Target, a DUF2283 domain-containing protein from Alphaproteobacteria (possibly one domain of it): MNHPVVKYDAEANAAYIRFSSARVEASQEVSPGVVLDYDAEGHIVGMGVLDARAHLPADVLTKAA

Starting binder, a nanobody (VHH): QVQLVESGGGLVQAGGSLRLSCAASGSTSYIWFMGWYRQAPGKQRELVAAITRTGSTFYGDFVKGRFTISRGNAKNTVYLQMNSLSVEDTAVYYCAAVDVSPSAIIFSYWGQGTQVTVSS

This is the structural model for those sequences.
């Protein structure tokens, strides 16, 4: 499985970008509607984006599966 | 699996208030945020308010400070306090929970919806 992987839920207009399959141990919202997920060693493993159409370009959301 | 149960909808006069409730049950460990969406006839479903695991809140532009989303204490319950309601707020309001599984699958869970009708 290639990383990063972008997933988009059109009904909720929310996207998640996964950088790693490592287990999420902590989360921090770094700006309104943007959350970073971290593993046990503090590495960023994912990023959630709420209101995705306002924050991500359309070509990124179109590639999401 | 996550199940969502909404309550609190109904008929209210313009200028009035309603409080919606939504309780989540099941496998809630991966819920990223919970929130409220609405859909009026002939319109697309739109975000009304959301609250994240860390407590941050987000509102649609049309809310203009009239609504407040909050979370119950130790429960997986969210509330939407809706004040200064107008006819344009008439819609079916859906509770949603969006989770992100360890396998990088984003998934949304939806309640059955509760009708809010604002009369002039």
């Amino acid at each position: 499985m290639n990383h990063p992987v972008v997933k988009y839920d059109a009904e909720a207009n929310a996207a998640y970008i996964r950088f790693s399959s490592a287990r999420v141990e902590a989360s921090q919202e770094v700006s309104p509607g943007v959350v970073l997920d971290y593993d046990a060693e503090g590495h960023i493993v994912g990023m959630g984006v709420l209101d995705a159409r306002a924050h991500l370009p359309a070509d990124v959301l179109t590639k999401a599966a | 699996q996550v199940q969502l149960v909404e309550s609190g909808g109904g008929l209210v006069q313009a200028g009035g208030s309603l409080r919606l409730s939504c309780a989540a049950s099941g496998s809630t460990s991966y819920i990223w945020f919970m929130g409220w969406y609405r859909q009026a006839p002939g319109k697309q479903r739109e975000l009304v308010a959301a609250i994240t695991r860390t407590g941050s809140t987000f509102y649609g532009d049309f809310v203009k400070g009239r609504f407040t989303i909050s979370r119950g204490n130790a429960k997986n319950t969210v509330y939407l306090q809706m004040n200064s309601l107008s006819v344009e707020d008439t819609a079916v309001y859906y509770c949603a929970a969006v989770d992100v599984s360890p396998s990088a699958i984003i998934f949304s869970y939806w309640g059955q919806g509760t009708q809010v009708t604002v009369s002039s």

The site lies mostly on the target's strands and adjoining loops. Target residues A14, A15, Y16, V35, G48, V49 and L50 form a largely nonpolar surface, accompanied by acidic D9, E11, E29 and D51 and basic K7 and R18. The nanobody meets the site with its three binding loops, CDR1, CDR2 and CDR3, and part of its framework. Numbering is sequential along each chain and follows no antibody scheme.

All structures are computed, and every verdict on binding comes from evaluating a predicted interface, with nothing measured. Each round tests a substitution against the baseline, the best design so far.

## Round 1

Q: What does R53→Y in the binder's CDR2 do to the starting design?

A: The variant ranks about the same, so the baseline stays. Arginine only grazes target S27, whereas tyrosine rests against it, and binder Y30 gains a hydrogen bond to the same serine. These extra contacts bring no clear predicted benefit.

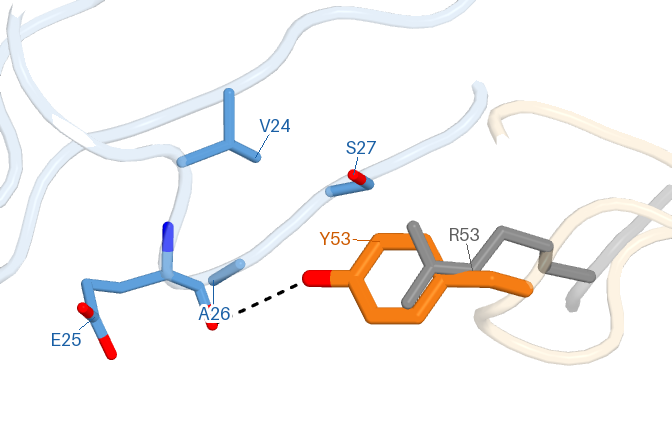
R53→Y beside target V24, E25, A26 and S27, with the old side chain gray, the new one orange and target residues blue. Each close-up shows one of several predicted models, with close polar atoms joined by dashes; the text follows the consensus of the predictions, so the two can differ.

## Round 2

Q: How does the binder fare with F107→S in CDR3?

A: Predicted affinity increases, and S107 enters the baseline. Both side chains make only marginal contact with target D9, while elsewhere binder F58 gains contact with target D51. The local contacts do not explain the gain, though a polar residue may suit this spot near an acid better than a scarcely used hydrophobic ring.

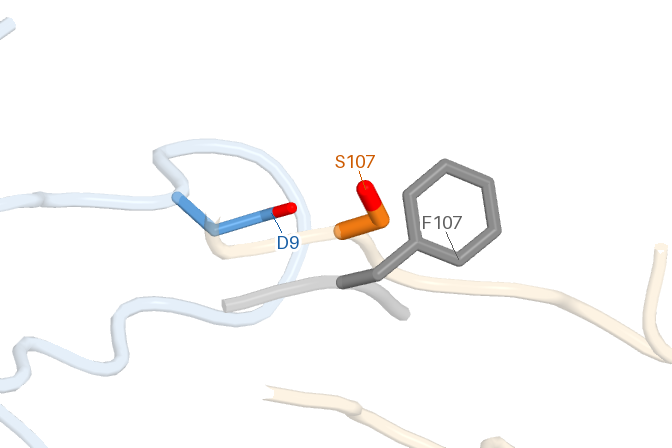
F107→S with target D9.

## Round 3

Q: Does T57→Y in the binder's CDR2 change computed binding?

A: It stays about level, and T57 remains. Threonine and tyrosine each just brush target E29, so the much larger side chain finds no additional surface to cover.

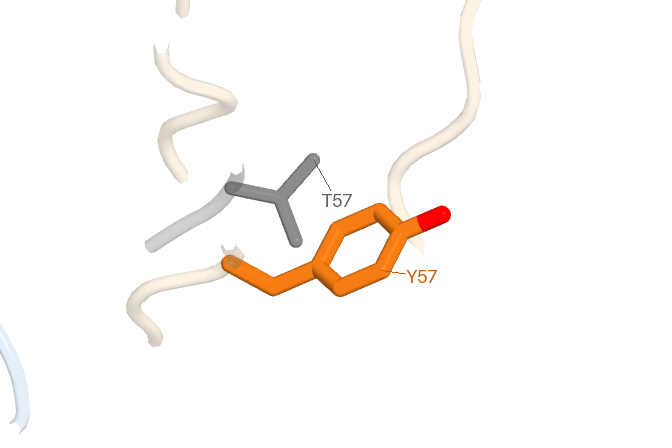
T57→Y, with no target residue close enough to draw.

## Round 4

Q: What follows from S107→R in the binder's CDR3?

A: The calculation has no clear preference, and S107 is kept. A positive side chain might be expected to pair with target D9, but arginine, like serine, hardly meets it. Opposite charges can be neighbors without forming a salt bridge.

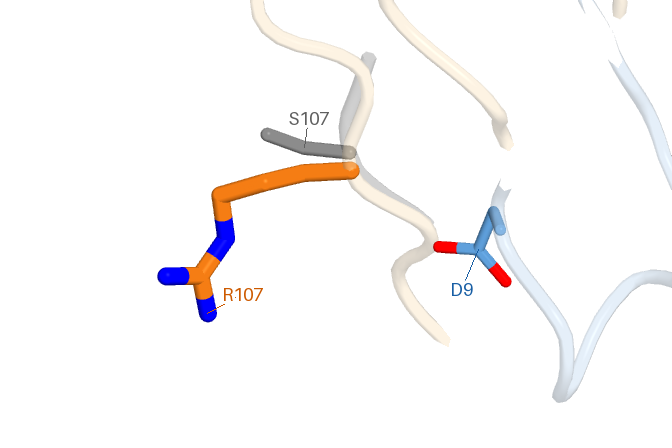
S107→R with target D9.

## Round 5

Q: Where does W32→N in the binder's CDR1 rank?

A: It ranks lower, so the baseline keeps W32. Tryptophan covers target A14, A15, Y16, G48, V49 and L50. The asparagine variant cannot be placed reliably on the target, which leaves its contacts unknown. A small polar amide is probably a poor replacement for a broad ring on this nonpolar surface.

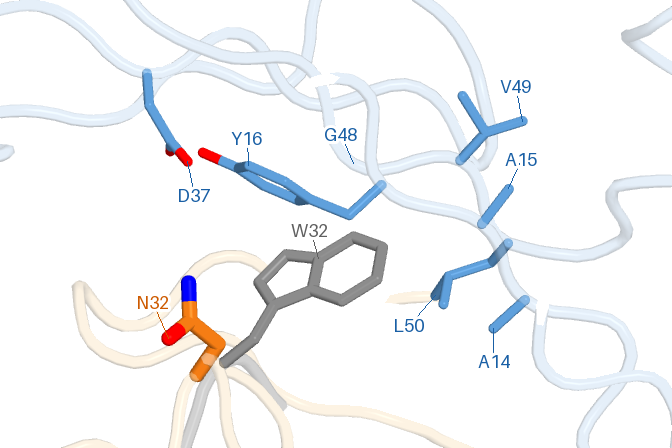
W32→N among target A14, A15, Y16, G48, V49 and L50.

## Round 6

Q: How does predicted affinity respond to A104→Q in the binder's CDR3?

A: It hardly moves, and A104 stays. Alanine and glutamine both lie against target R18. The longer side chain offers hydrogen-bonding groups but gains no such bond to the target, suggesting that a methyl group is enough here.

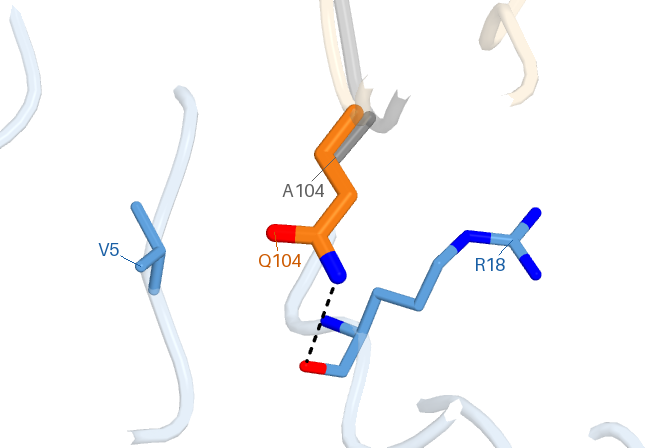
A104→Q near target V5 and R18.

## Round 7

Q: What does the calculation make of F58→M in the binder's CDR2?

A: The two designs rank about equally, leaving F58 in place. Phenylalanine contacts target P32, G33, L50 and D51, while methionine retains only L50 and D51. A flexible nonpolar chain apparently stands in for the ring, even without reaching the target loop at P32 and G33.

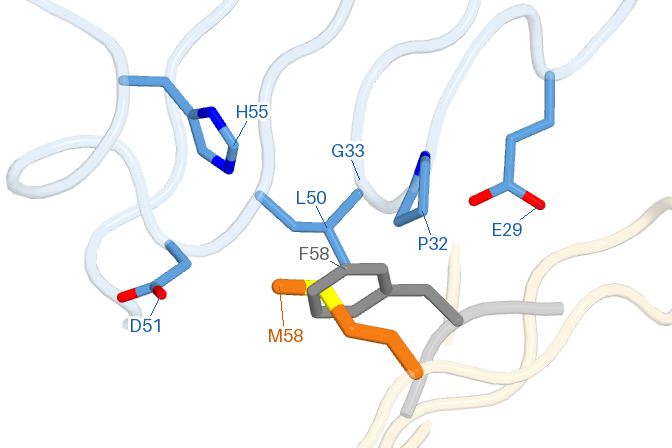
F58→M with target P32, G33, L50, D51 and H55.

## Round 8

Q: What is the effect of T54→S in the binder's CDR2?

A: Computed binding is essentially unchanged, and T54 is retained. In this baseline, threonine leans on target S27. Serine, a methyl group smaller, has no lasting target contact, but binder S56 gains a hydrogen bond to target E29. The loss and the gain may offset each other.

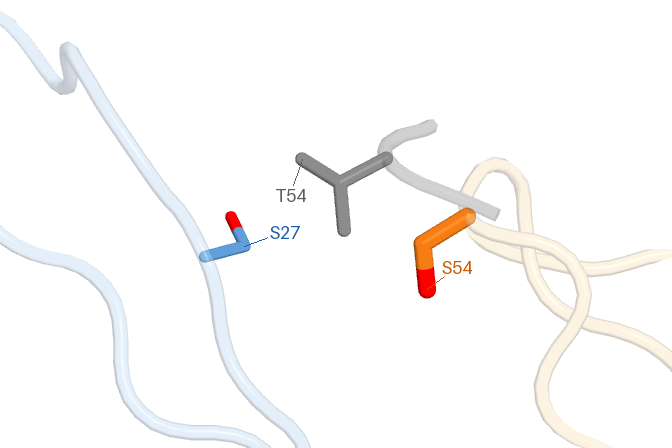
T54→S beside target S27.

## Round 9

Q: How does W32→F in the binder's CDR1 compare with the baseline?

A: It ranks about level, so W32 stays. Tryptophan spans target A14 to Y16 and G48 to L50, whereas phenylalanine sits against target V35 and G48. The smaller footprint carries no clear predicted cost, which suggests that either flat aromatic ring can serve on this surface.

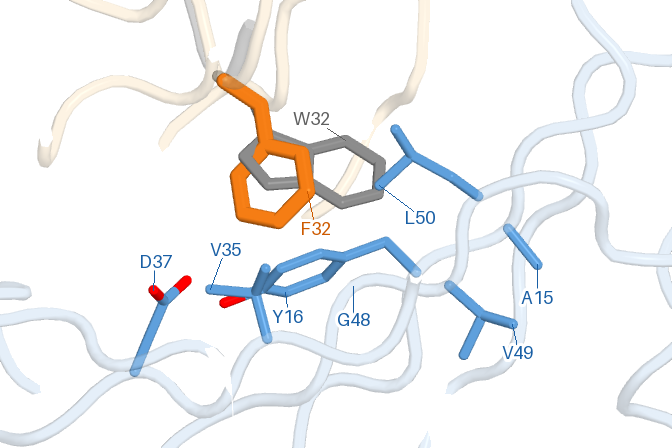
W32→F among target A15, Y16, V35, G48, V49 and L50.

## Round 10

Q: Does T57→H in the binder's CDR2 alter the ranking?

A: Not appreciably, and the baseline is unchanged. A glancing contact with target E29 gives way to an equally faint one with target P32. Histidine's ring can donate or accept hydrogen bonds, but it finds no partner on the target.

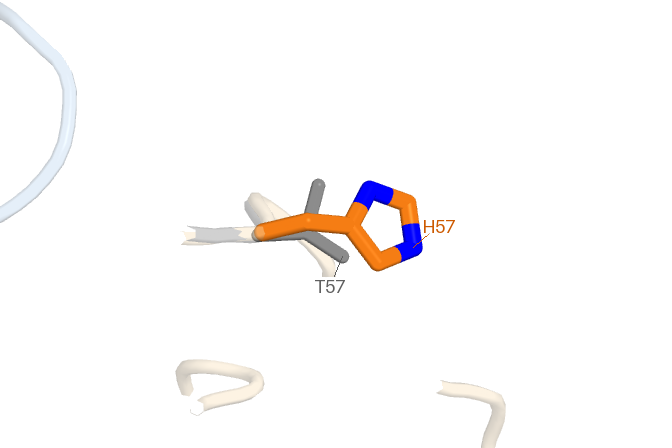
T57→H, with the old binder laid onto the new pose and no target residue close enough to draw.

## Round 11

Q: What happens with T52→V in the binder's CDR2?

A: Predicted affinity holds steady, and T52 remains. Valine has nearly the shape of threonine, with a methyl replacing the hydroxyl. Both only skim target V35, probably too lightly for the added hydrophobicity to matter.

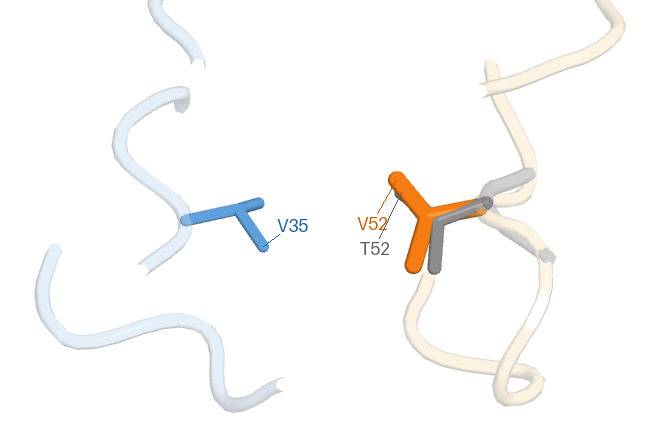
T52→V near target V35.

## Round 12

Q: How does computed binding respond to S108→D in the binder's CDR3?

A: It goes down, and S108 is kept. Serine hydrogen-bonds to target D9 through both backbone and side chain. Aspartate still touches D9 but loses those bonds and brings a negative charge close to target D9 and E11. Binder W110 also loses its hydrogen bond to E11. Repulsion and lost bonding probably both contribute.

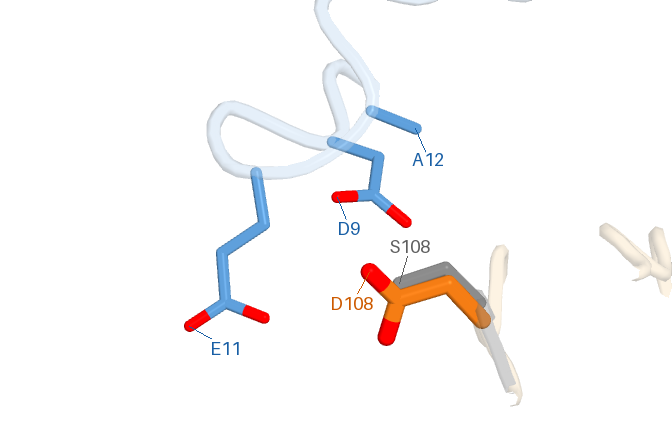
S108→D with target D9, E11 and A12.

## Round 13

Q: Where does T57→S in the binder's CDR2 leave the design?

A: It ranks much as before, so T57 stays. Serine is as remote from target E29 as threonine, making only slight contact. With tyrosine and histidine also neutral, this position appears to contribute little to the interface whatever its size.

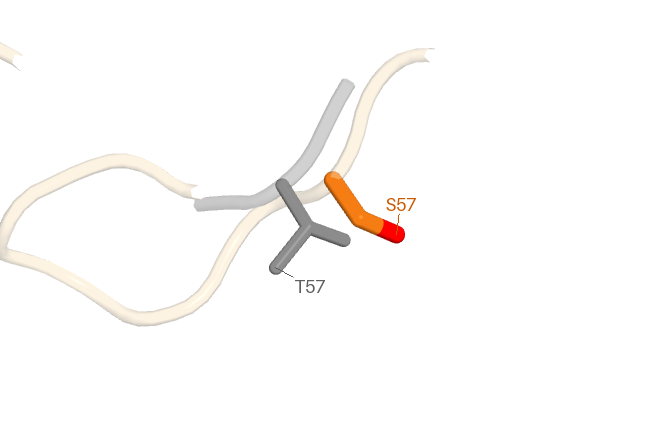
T57→S, with no target residue near enough to appear.

## Round 14

Q: What comes of F58→Y in the binder's CDR2?

A: The substitution is favored by the calculation, and Y58 joins S107 in the baseline. Tyrosine keeps the ring's contacts with target P32, G33 and D51, trades target L50 for H55 in a helix, and forms a hydrogen bond to D51. Its hydroxyl is the only chemical difference, so that bond is a plausible source of the gain. Neither phenylalanine nor methionine has a side chain that can donate it.

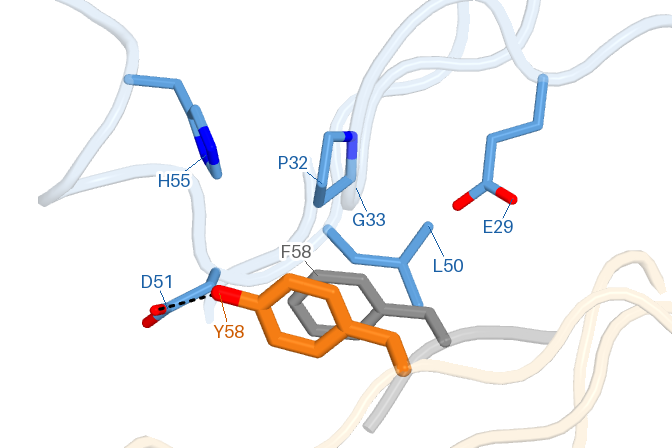
F58→Y with target P32, G33, L50, D51 and H55.

## Round 15

Q: What does S56→I in the binder's CDR2 do to predicted affinity?

A: It increases greatly, and I56 is carried forward. Serine rests against target E29, while isoleucine reaches both E29 and V35. Its branched hydrocarbon probably extends the binder's cover of the nonpolar surface.

Other contacts shift too, so the gain may not be purely local. Binder A50 meets target L50, and binder T54 gains contact with target A26 and a hydrogen bond to S27. Packing is lost between binder W32, Y58 and I106 and target V49, H55 and A14, respectively.

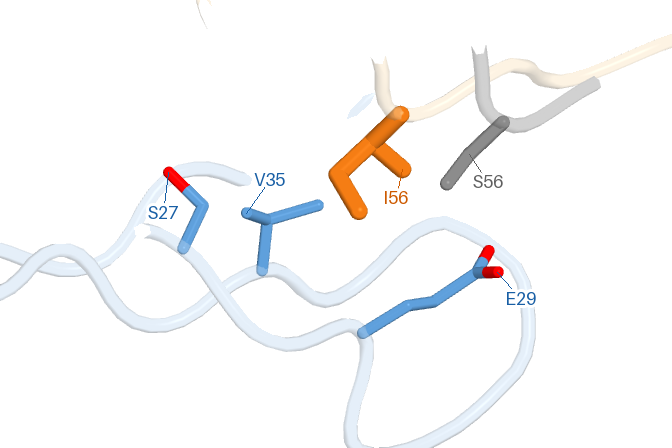
S56→I beside target S27, E29 and V35.

## Round 16

Q: How does the design fare with W32→M in the binder's CDR1?

A: It ranks far lower, and W32 stays. Of tryptophan's partners, target A14, A15, Y16, G48 and L50, methionine keeps only Y16. Binder L47 and T54 lose contact with target D51 and A26, respectively, and binder Y58 loses a hydrogen bond to target H55. New contacts from binder I56 to target Q28 and binder I106 to target A15 do not compensate. Since phenylalanine is tolerated on an earlier baseline, the position seems to need a flat ring as well as nonpolar character.

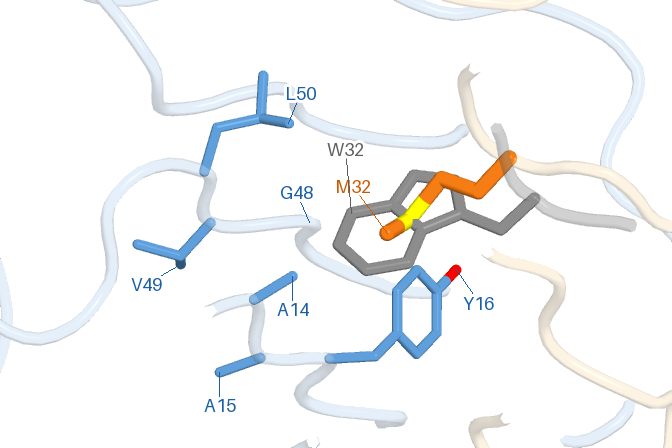
W32→M among target A14, A15, Y16, G48, V49 and L50.

## Round 17

Q: Does S107→H in the binder's CDR3 move computed binding?

A: There is little difference, and S107 remains. Histidine, like serine, only grazes target D9. Serine, arginine and histidine differ widely in size yet fare alike, which fits the idea that polarity is what separates them from phenylalanine here.

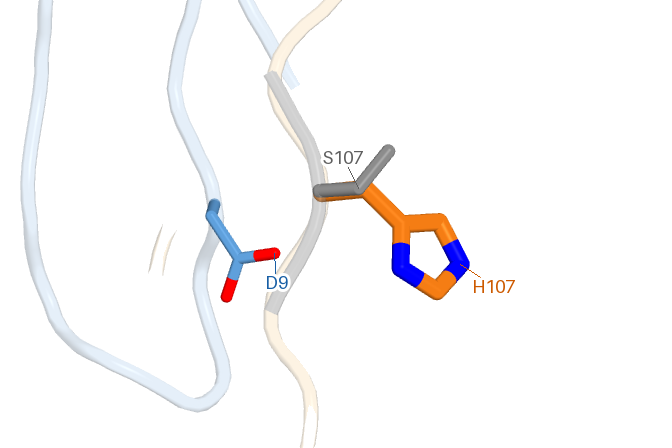
S107→H with target D9.

## Round 18

Q: What is the result of I56→G in the binder's CDR2?

A: It is strongly disfavored by the calculation, so I56 is retained. Isoleucine's contacts with target E29 and V35 vanish, and glycine makes no persistent ones. Binder T54 loses its contact with target A26 and its hydrogen bond to S27, and binder L47 parts from target D51. Binder W32 and I106 pick up target V49 and A15, respectively. Removing the side chain probably uncovers nonpolar surface and may also loosen the loop.

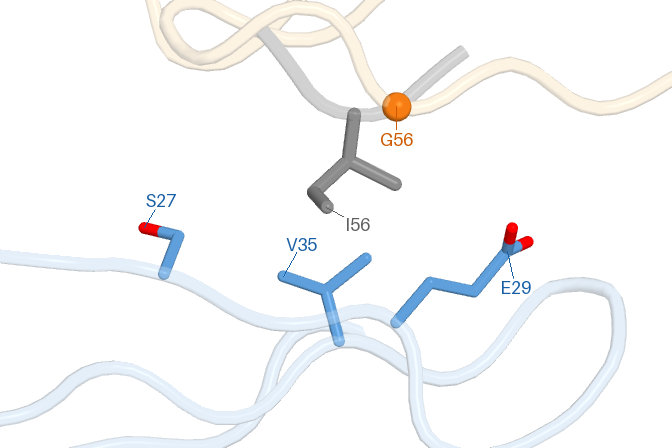
I56→G beside target S27, E29 and V35.

## Round 19

Q: How does R53→L in the binder's CDR2 rank?

A: It comes out about even with the baseline, which keeps R53. Arginine has no stable target contact in this design. Leucine reaches target V24, and binder I56 adds contacts with target S27 and Q28. As with tyrosine at this position, more contact does not translate into higher predicted affinity.

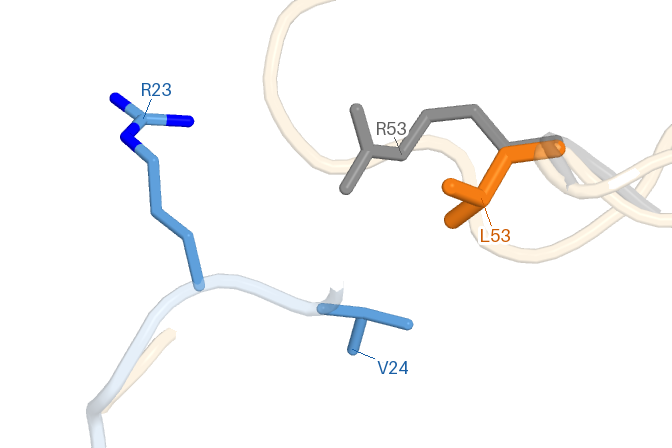
R53→L near target R23 and V24.

## The resulting design

The best design overall is the baseline set in round 15. It carries S56→I, F58→Y and F107→S, ranks far higher than the start, and has a confidently predicted interface.

Final sequence: QVQLVESGGGLVQAGGSLRLSCAASGSTSYIWFMGWYRQAPGKQRELVAAITRTGITYYGDFVKGRFTISRGNAKNTVYLQMNSLSVEDTAVYYCAAVDVSPSAIISSYWGQGTQVTVSS

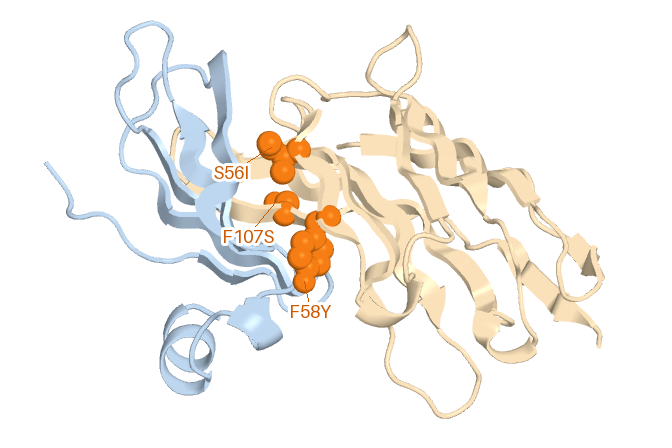
The whole final complex, with the target pale blue, the binder pale orange and the side chains that differ from the start as orange spheres.

## What the target wants

The predictions favor an aromatic ring at binder position 32, over the target's nonpolar strands, with tryptophan and phenylalanine ranking alike. In CDR2, they favor a branched hydrophobic residue, isoleucine, at 56 to reach target V35, and tyrosine at 58 to combine ring contact with hydrogen bonds to target D51 and H55. At binder position 108, they prefer a neutral serine that can hydrogen-bond to target D9.

Other modelled contacts are untested by substitution. Binder F33 lies on target A14 and L50, binder Y37 and W110 engage the target loop at E11 and A12, and binder I106 runs along target K7 to D9. Binder V100 and S101 form backbone hydrogen bonds to target R18.

Binder positions 52, 53, 54, 57 and 104 are indifferent to the substitutions tried, and 107 accepts each polar residue tested. The choices to avoid, according to the predictions, are asparagine or methionine in place of the ring at 32, a very small residue at 56, phenylalanine at 107, and a negative charge at 108 beside the target's acidic D9 and E11.